The target was a cutinase family protein from Amycolatopsis methanolica, with this sequence: MSNHNKSTAAACPDTKFAIGGYSLGASVTDIAIGIRTYLGTGQTIPTELAPRVVAVIAFGNPLGLYGQTIKTASSTYGPKSLEFCNRGDTVCGGTGTGPGYGHLGYATDGSVDQAAAFIAKQYTAS

The starting design was a minibinder of 66 residues: MKEEIEIIKKLLEKLKELKLPNKIKIQFEPEKEIIEELKKKDGDENEYFLSFENKDEAIKFLEKFL

Modelled complex:
């Protein structure tokens, strides 16, 4: 992510990015935006590229097990993030009972439609 | 594994329906099996992220794992 984003930003200065992940990929996304996770830390997106990241999306983010979200853990990326943690998704700390697909429902329960709309809105506002 | 692929594929399809320009790159963290397939194709120089400028090509790539 980081090295690829640098190369693209230099070649195309008005290129914008939406980044994200599902489950373990959400944790790697957390690391890329500078959040300490249960996997530790790692290479982060350079600060100068942060304005080019217009949206951060996470589905079933294990950060929730620690009482955190991208909004609470990153002042830079929180305002432009959208996360989904379904009822019954124990990977992200979702609780409760009832109808739903838990960790396996995001592709079909409207979450992806909302994520796409959010990305488009963020792109237009940027 | 299939859940992540379906999420990414559906996201790309929805962004295409919304006519989002190619000036935005969508980068999602793939699961290990997708990373291993990318390594076979492009070697270890790939990052662990899928970067999609061409939504149609990205959708076709992801369909291989379904």
């Amino acid at each position: 992510m980081s090295n690829h984003n640098k190369s693209t930003a230099a070649a195309c200065p008005d290129t914008k990015f939406a980044i994200g992940g599902y489950s373990l990929g959400a944790s790697v996304t957390d690391i890329a935006i500078g959040i300490r996770t249960y996997l530790g830390t790692g290479q982060t997106i350079p600060t100068e590229l942060a304005p080019r990241v217009v949206a951060v999306i996470a589905f079933g983010n294990p950060l929730g097990l620690y009482g955190q979200t991208i909004k609470t853990a990153s002042s830079t990326y929180g305002p432009k993030s959208l996360e989904f943690c379904n009822r019954g998704d124990t990977v992200c700390g979702g609780t409760g009972t009832g109808p739903g697909y838990g960790h396996l429902g995001y592709a079909t329960d409207g979450s992806v439609d909302q994520a796409a709309a959010f990305i488009a809105k963020q792109y237009t506002a940027s | 594994m299939k859940e992540e692929i379906e999420i990414i594929k559906k996201l790309l399809e929805k962004l295409k329906e919304l006519k989002l320009p190619n000036k935005i790159k969508i980068q999602f963290e793939p699961e290990k099996e997708i990373i291993e397939e990318l390594k076979k194709k492009d070697g270890d120089e790939n990052e662990y992220f899928l970067s999609f400028e061409n939504k149609d090509e990205a959708i076709k790539f992801l369909e291989k794992f379904l």

The site had two main parts. The binder's first helix lay against a largely hydrophobic surface formed by target Tyr22, Phe59, the loop from Leu104 to Ala107, and the helix from Val112 to Tyr123. Beside it, the binder's first strand and the preceding loop paired with the target's strand through backbone hydrogen bonds to Lys16, Ala18 and Gly20. At the edge, a few binder residues reached the target's N-terminal segment.

All structures and binding effects described here were computed, and none was measured. Each round made one or more swaps in the binder and was compared with the reference, meaning the best design so far, which at first was the starting design.

Round 1 tried F28N, which was predicted to destabilize the complex. Phe28, on the binder's first strand, had rested against target Ile19, Gly20, Gly21, Ile57 and Phe59. With asparagine there, the binder could not be placed reliably. A small polar amide was probably a poor substitute for an aromatic ring in such nonpolar surroundings.

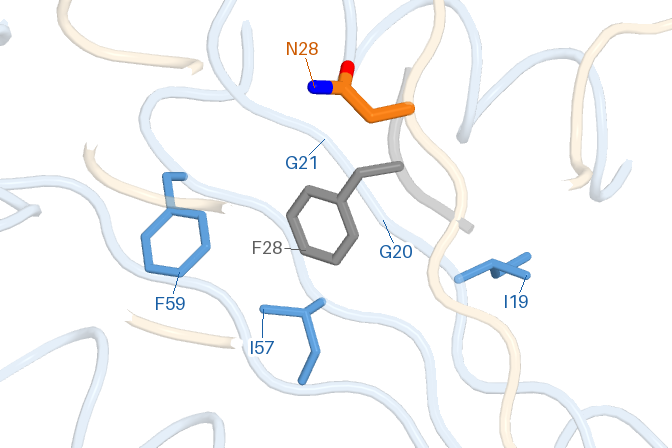
The F28N swap is shown with the old side chain in gray, the new one in orange, and target Ile19, Gly20, Gly21, Ile57 and Phe59 in blue. Each close-up shows one of several predicted models, with close polar atoms joined by dashes; some don't hold up in repeat predictions, and the text doesn't count them.

In round 2, L11V ranked about level with the reference. From the binder's first helix, Leu11 had reached target Val112, Ala115, Ala116 and Ile119, whereas the shorter valine reached only Val112. Binder Ile7 also lost target Val112, and binder Phe28 lost Gly21 and Phe59. The thinner packing was tolerated but brought no advantage, so leucine stayed.

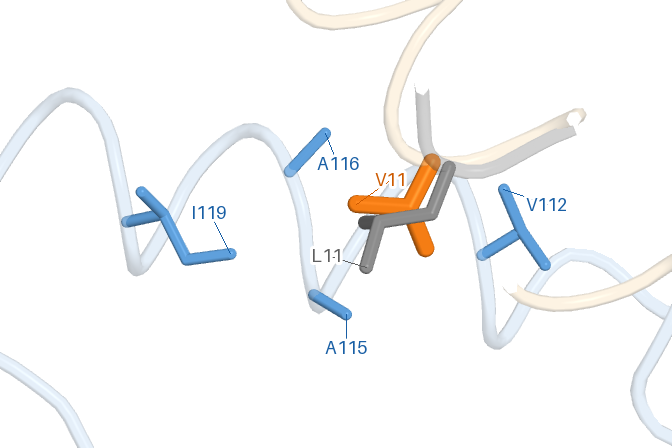
L11V is shown with target Val112, Ala115, Ala116 and Ile119.

Round 3 combined K23Y+E29L and was predicted to be harmless. In the binder's loop, Tyr23 leaned on target Thr15 and no longer made the backbone hydrogen bond to Lys16. On the strand, Leu29 kept target Val28, exchanged Gly25 for Leu24 and lost the backbone bond to Gly20. New side-chain packing may have offset the lost pairing, and neither swap was kept.

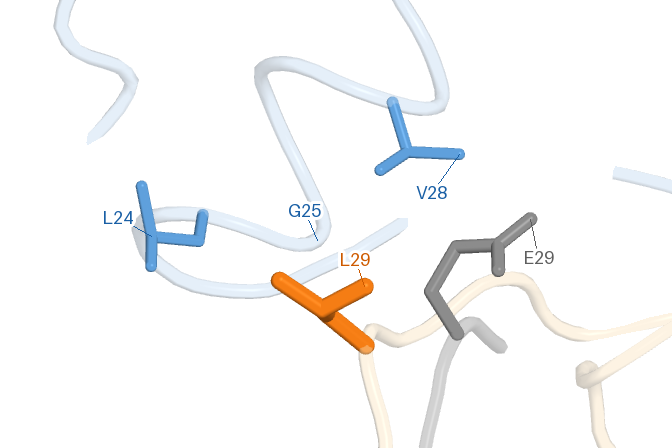
E29L is shown near target Leu24, Gly25 and Val28, with the old binder laid onto the new pose.

With E47K in round 4, the modelled interface neither improved nor deteriorated. Glu47, in a binder loop, had touched target His4, while lysine found no lasting partner. Since both the charge reversal and the lost contact were tolerated, this peripheral interaction probably contributed little.

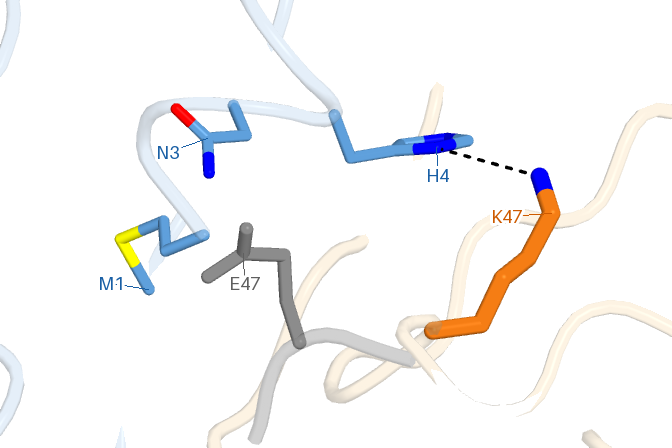
E47K is shown beside target Met1, Asn3 and His4.

Round 5 tested L11I, and the ranking held steady. Isoleucine kept target Val112 and reached Phe59, but gave up Ala115, Ala116 and Ile119. Together with the valine result, this suggested that binder position 11 accepted aliphatic side chains of several shapes.

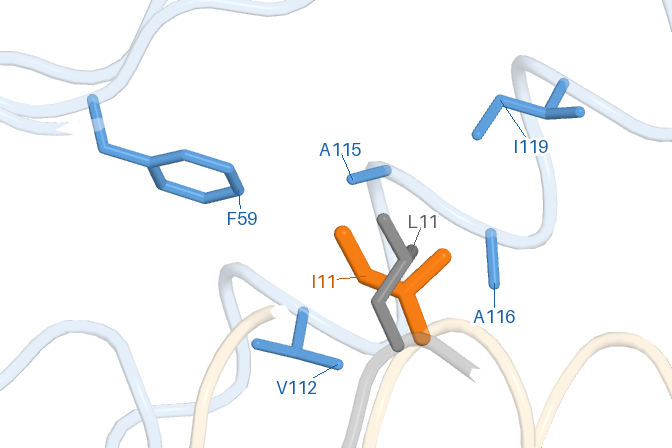
L11I is shown among target Phe59, Val112, Ala115, Ala116 and Ile119.

The swap in round 6, I7F, ranked worse. Ile7, on the binder's first helix, had nestled among target Tyr22, Phe59, Tyr106, Ala107 and Val112, and the phenylalanine variant had no dependable binding geometry. Both residues are hydrophobic, so the likely difficulty was fitting a larger, rigid ring into that space.

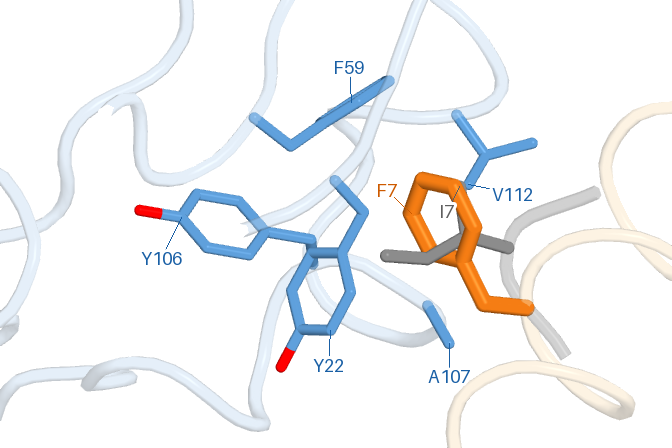
I7F is shown with target Tyr22, Phe59, Tyr106, Ala107 and Val112.

Round 7 paired I7S+F28S and was predicted to be very harmful. Binder Ile7 and Phe28 had approached target Phe59 from the helix and the strand, respectively, and with serines in their place no trustworthy arrangement emerged. Removing so much nonpolar surface plausibly emptied the core of the interface, although the share of each swap could not be separated.

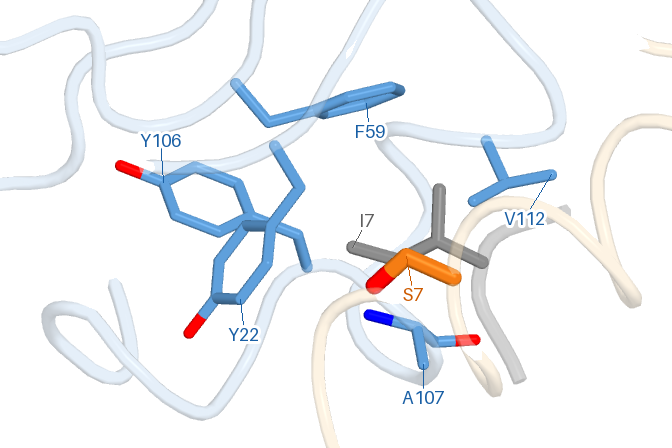
I7S is shown facing target Tyr22, Phe59, Tyr106, Ala107 and Val112.

In round 8, E3I+K23W left the predicted stability about the same. Ile3, near the start of the binder's helix, still met target Tyr22 and Leu104 but could not make glutamate's hydrogen bonds to the backbone of Tyr106 and Ala107. Binder Trp23 lost the backbone bond to target Lys16 and lay against His4, Thr8 and Thr15. The binder also shifted, with its Ile24 moving from target Tyr123 to Ala18 and its Lys25 from Thr8 to Asn5.

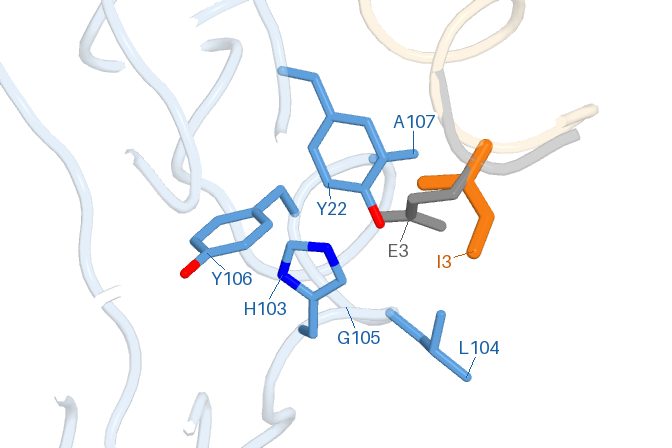
E3I is shown with target Tyr22 and the loop from His103 to Ala107.

Round 9 introduced E4L+L18R, which ranked alongside the reference. Both positions lay on the binder's first helix. Leu4 touched target Tyr22 as glutamate had, and Arg18 kept target Ala116 while adding Ala117. The largely unchanged contacts fitted the unchanged ranking.

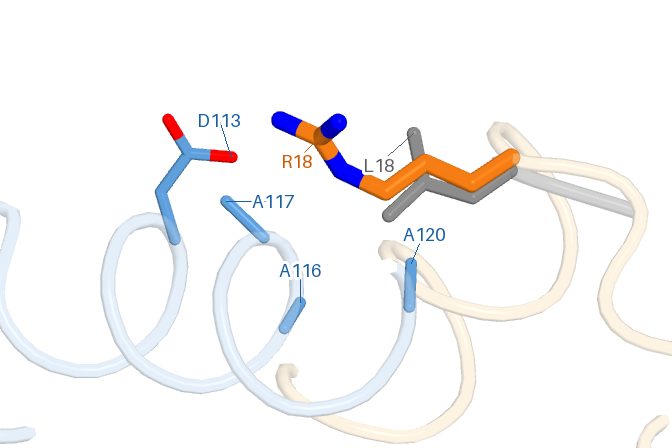
L18R is shown near target Asp113, Ala116, Ala117 and Ala120.

I8L+E47I, in round 10, was predicted to be harmless. Position 8 of the binder's helix made no persistent contact with the target as either residue, and Ile47 let go of target His4. Added hydrophobicity seemed to offer little where the side chain had no partner.

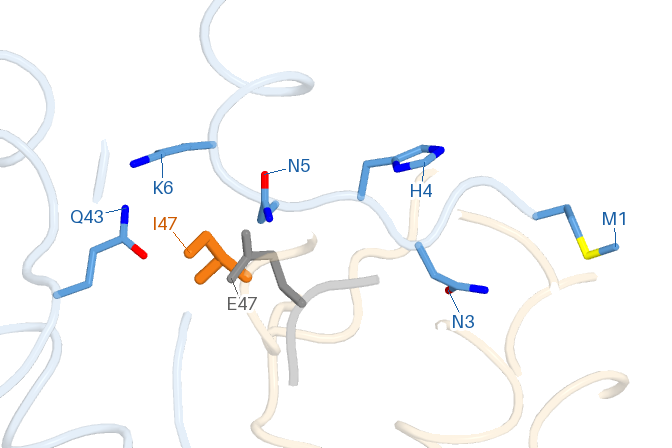
E47I is shown with target Met1, Asn3, His4, Asn5, Lys6 and Gln43.

Round 11 made Q27K+F49Y with no clear change in rank. On the binder's first strand, Lys27 preserved the hydrogen bond to target Asn5 and the backbone pairing with Ala18 and Gly20, while its packing moved from Met1 to Asn5, Phe17 and Ile19. On the second strand, Tyr49 met target Met1 just as phenylalanine had.

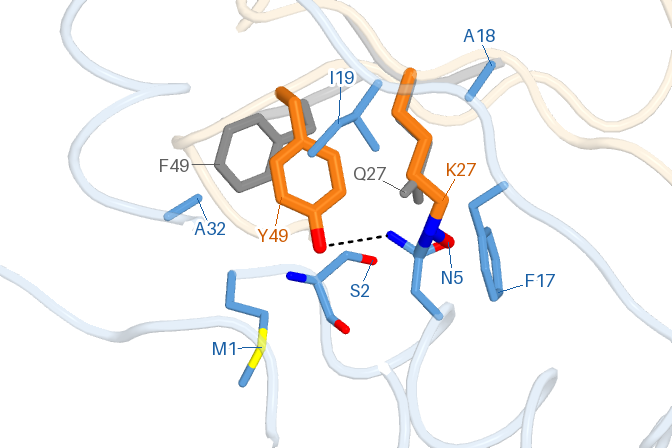
Q27K+F49Y is shown with target residues including Met1, Asn5, Phe17, Ala18 and Ile19.

After E6D+K25E in round 12, the modelled interface was no better or worse. Binder position 6 only grazed target Ala107 in either form. Binder Glu25 lost target Thr8 and Thr15 and gained a hydrogen bond to His4, while retaining Phe17 and the pairing with Lys16 and Ala18. Backbone bonds do not require a particular side-chain charge, which may explain the tolerance.

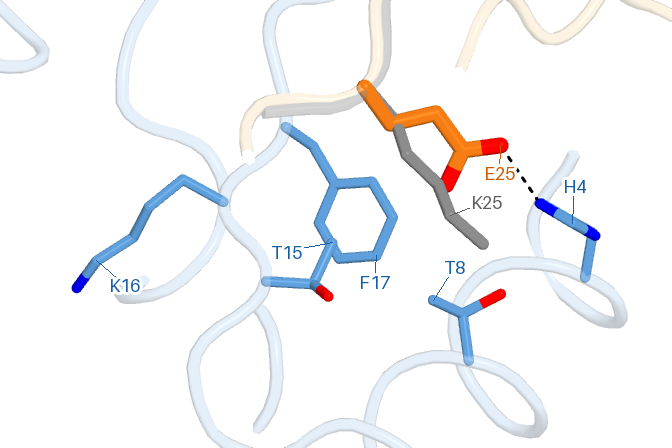
K25E is shown with target His4, Thr8, Thr15, Lys16 and Phe17.

Round 13 brought E3Y+E47D, predicted to be neutral. Binder Tyr3 lay against target Tyr22, Leu104 and Ala107 and extended its hydrogen bonding along the backbone from Leu104 to Ala107. Meanwhile binder Ile7 lost target Tyr106 and Val112, and binder Asp47 lost His4. Gains and losses may have cancelled, and the starting design remained the reference.

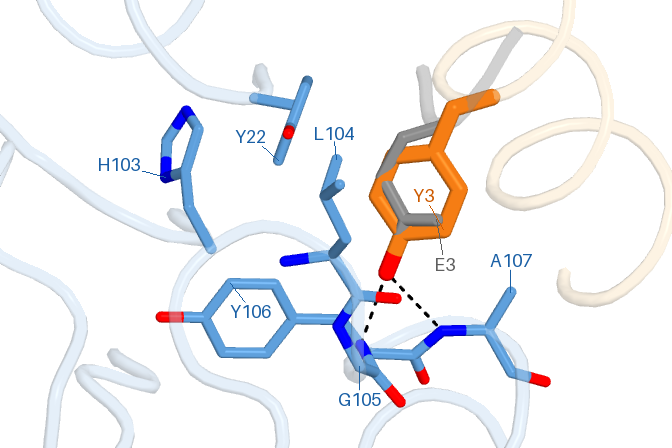
E3Y is shown beside target Tyr22 and the loop from His103 to Ala107.

In round 14, K25V+E29Y improved the modelled interface. Binder Val25 gave up target Thr8 but kept Thr15, Phe17 and the backbone pairing. Binder Tyr29 kept target Val28 and the bond to Gly20, left Gly25 and reached Thr29 and Ala32. Valine generally suits strands, and the tyrosine ring probably covered the target helix better than glutamate had. Neither swap was tested alone, so the credit went to the pair, which was carried into the new reference.

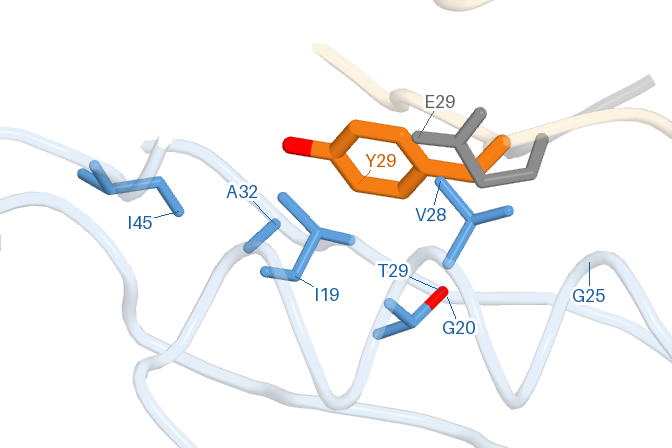
E29Y is shown with target Ile19, Gly20, Gly25, Val28, Thr29, Ala32 and Ile45.

Round 15 added S51R and ranked about the same as this new reference. Ser51, on the binder's second strand, had only brushed target Asn5. Arginine lay against target His4 and formed hydrogen bonds to His4, Asn5 and Thr8. Polar bonds at an edge compete with water and restrain a flexible side chain, which may be why they brought no predicted gain. Serine stayed.

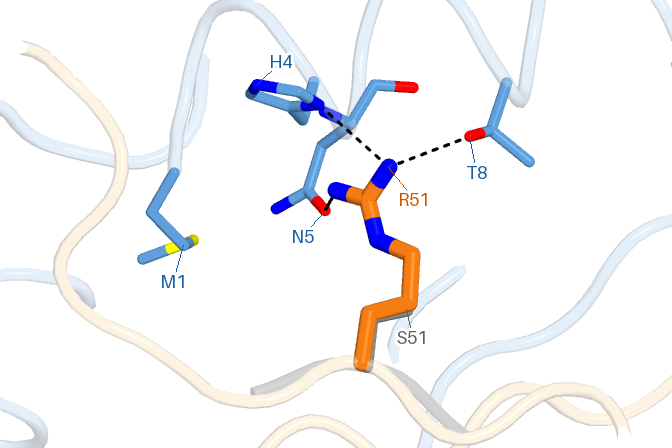
S51R is shown near target Met1, His4, Asn5 and Thr8.

P30M, in round 16, was predicted to stabilize the complex greatly. Pro30, in the loop just after the binder's first strand, had made no lasting target contact, and methionine itself only skimmed target Gly25 and Val28. Elsewhere, binder Phe28 gained target Tyr22, binder Glu31 gained Leu24 and binder Tyr48 gained Val28, although binder Glu3 lost its bond to the Tyr106 backbone. Proline restricts the backbone, so replacing it may have let the neighboring residues settle against the target. The swap joined K25V+E29Y in the reference.

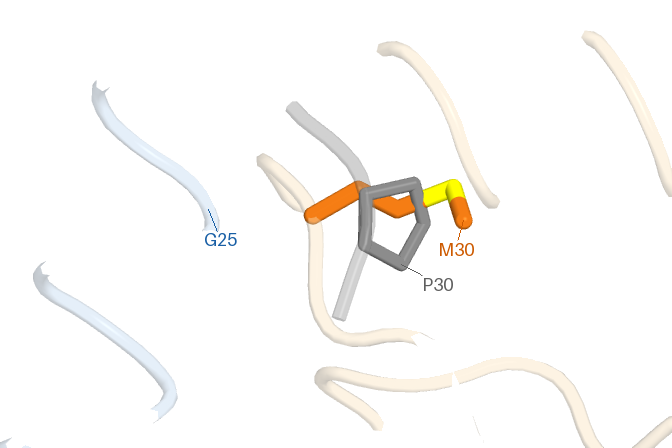
P30M is shown next to target Gly25.

Round 17 tried K14R, which was predicted to be harmless. On the binder's helix, arginine reproduced lysine's salt bridge with target Asp113 and its packing against Asp113 and Ala116. Binder Lys10 also gained a hydrogen bond to the backbone of target Ala107. Either positive residue appeared to serve, and lysine was retained.

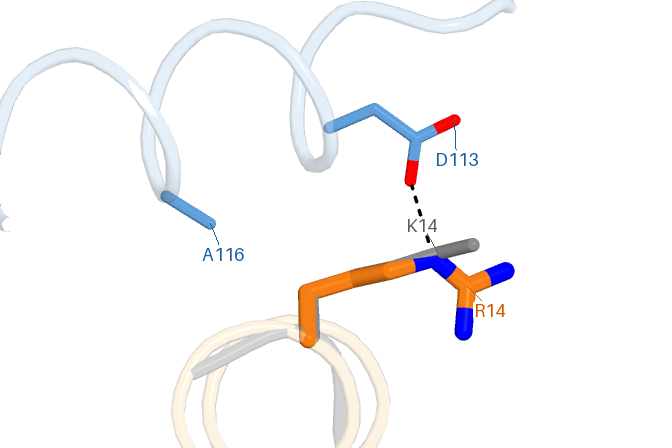
K14R is shown with target Asp113 and Ala116.

With Q27K+S51R in round 18, the modelled interface deteriorated sharply. Binder Lys27 kept target Phe17 and the pairing with Ala18 and Gly20 while adding Ile19, and binder Arg51 touched target Thr8 where serine had lacked a steady partner. These contacts did not explain the loss. Each swap had appeared in a neutral round on an earlier reference, so the cause may have been repulsion between the new positive charges, the changed background, or both. The pair was discarded.

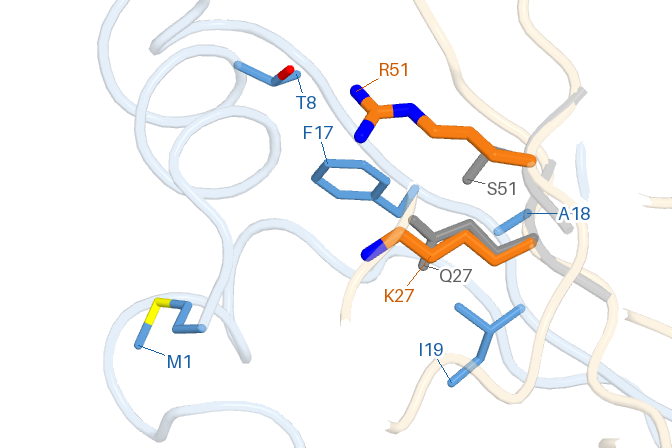
Q27K+S51R is shown with target Met1, Thr8, Phe17, Ala18 and Ile19.

The best design overall was the reference from round 16, carrying K25V+E29Y+P30M. It ranked far better than the start, and its interface was predicted with confidence. Its sequence was: MKEEIEIIKKLLEKLKELKLPNKIVIQFYMEKEIIEELKKKDGDENEYFLSFENKDEAIKFLEKFL

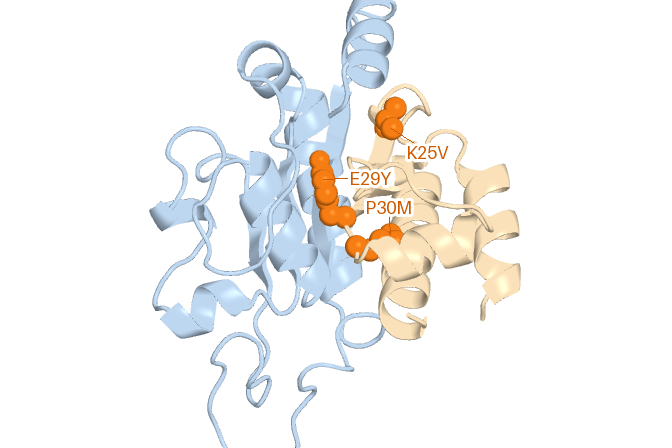
The whole final complex is shown with the target in pale blue, the binder in pale orange, and the side chains changed by K25V+E29Y+P30M as orange spheres.

For this target, the predictions favored a binder that set a hydrophobic helix face beside a paired strand. Binder position 7 was best served by a compact, branched side chain, isoleucine, among target Tyr22, Phe59, Tyr106 and Ala107. Position 28 was best served by a large nonpolar one, phenylalanine, which finally lay over target Gly20 to Tyr22. Binder Leu11, Leu15 and Leu18 lined the target helix from Val112 to Ile119, with other aliphatic residues tolerated at 11, and either lysine or arginine at 14 paired with target Asp113.

Along the strand, the favored design kept backbone bonds from binder positions 23, 25, 27 and 29 to target Lys16, Ala18 and Gly20. The predictions preferred valine at 25 together with tyrosine at 29, whose ring covered target Ile19, Val28, Thr29 and Ala32, and strongly preferred methionine over proline at 30. They disfavored a bulky ring at binder position 7, small polar replacements in the core formed by 7 and 28, and lysine at 27 combined with arginine at 51. Extra contacts with the target's N-terminal segment brought no predicted benefit.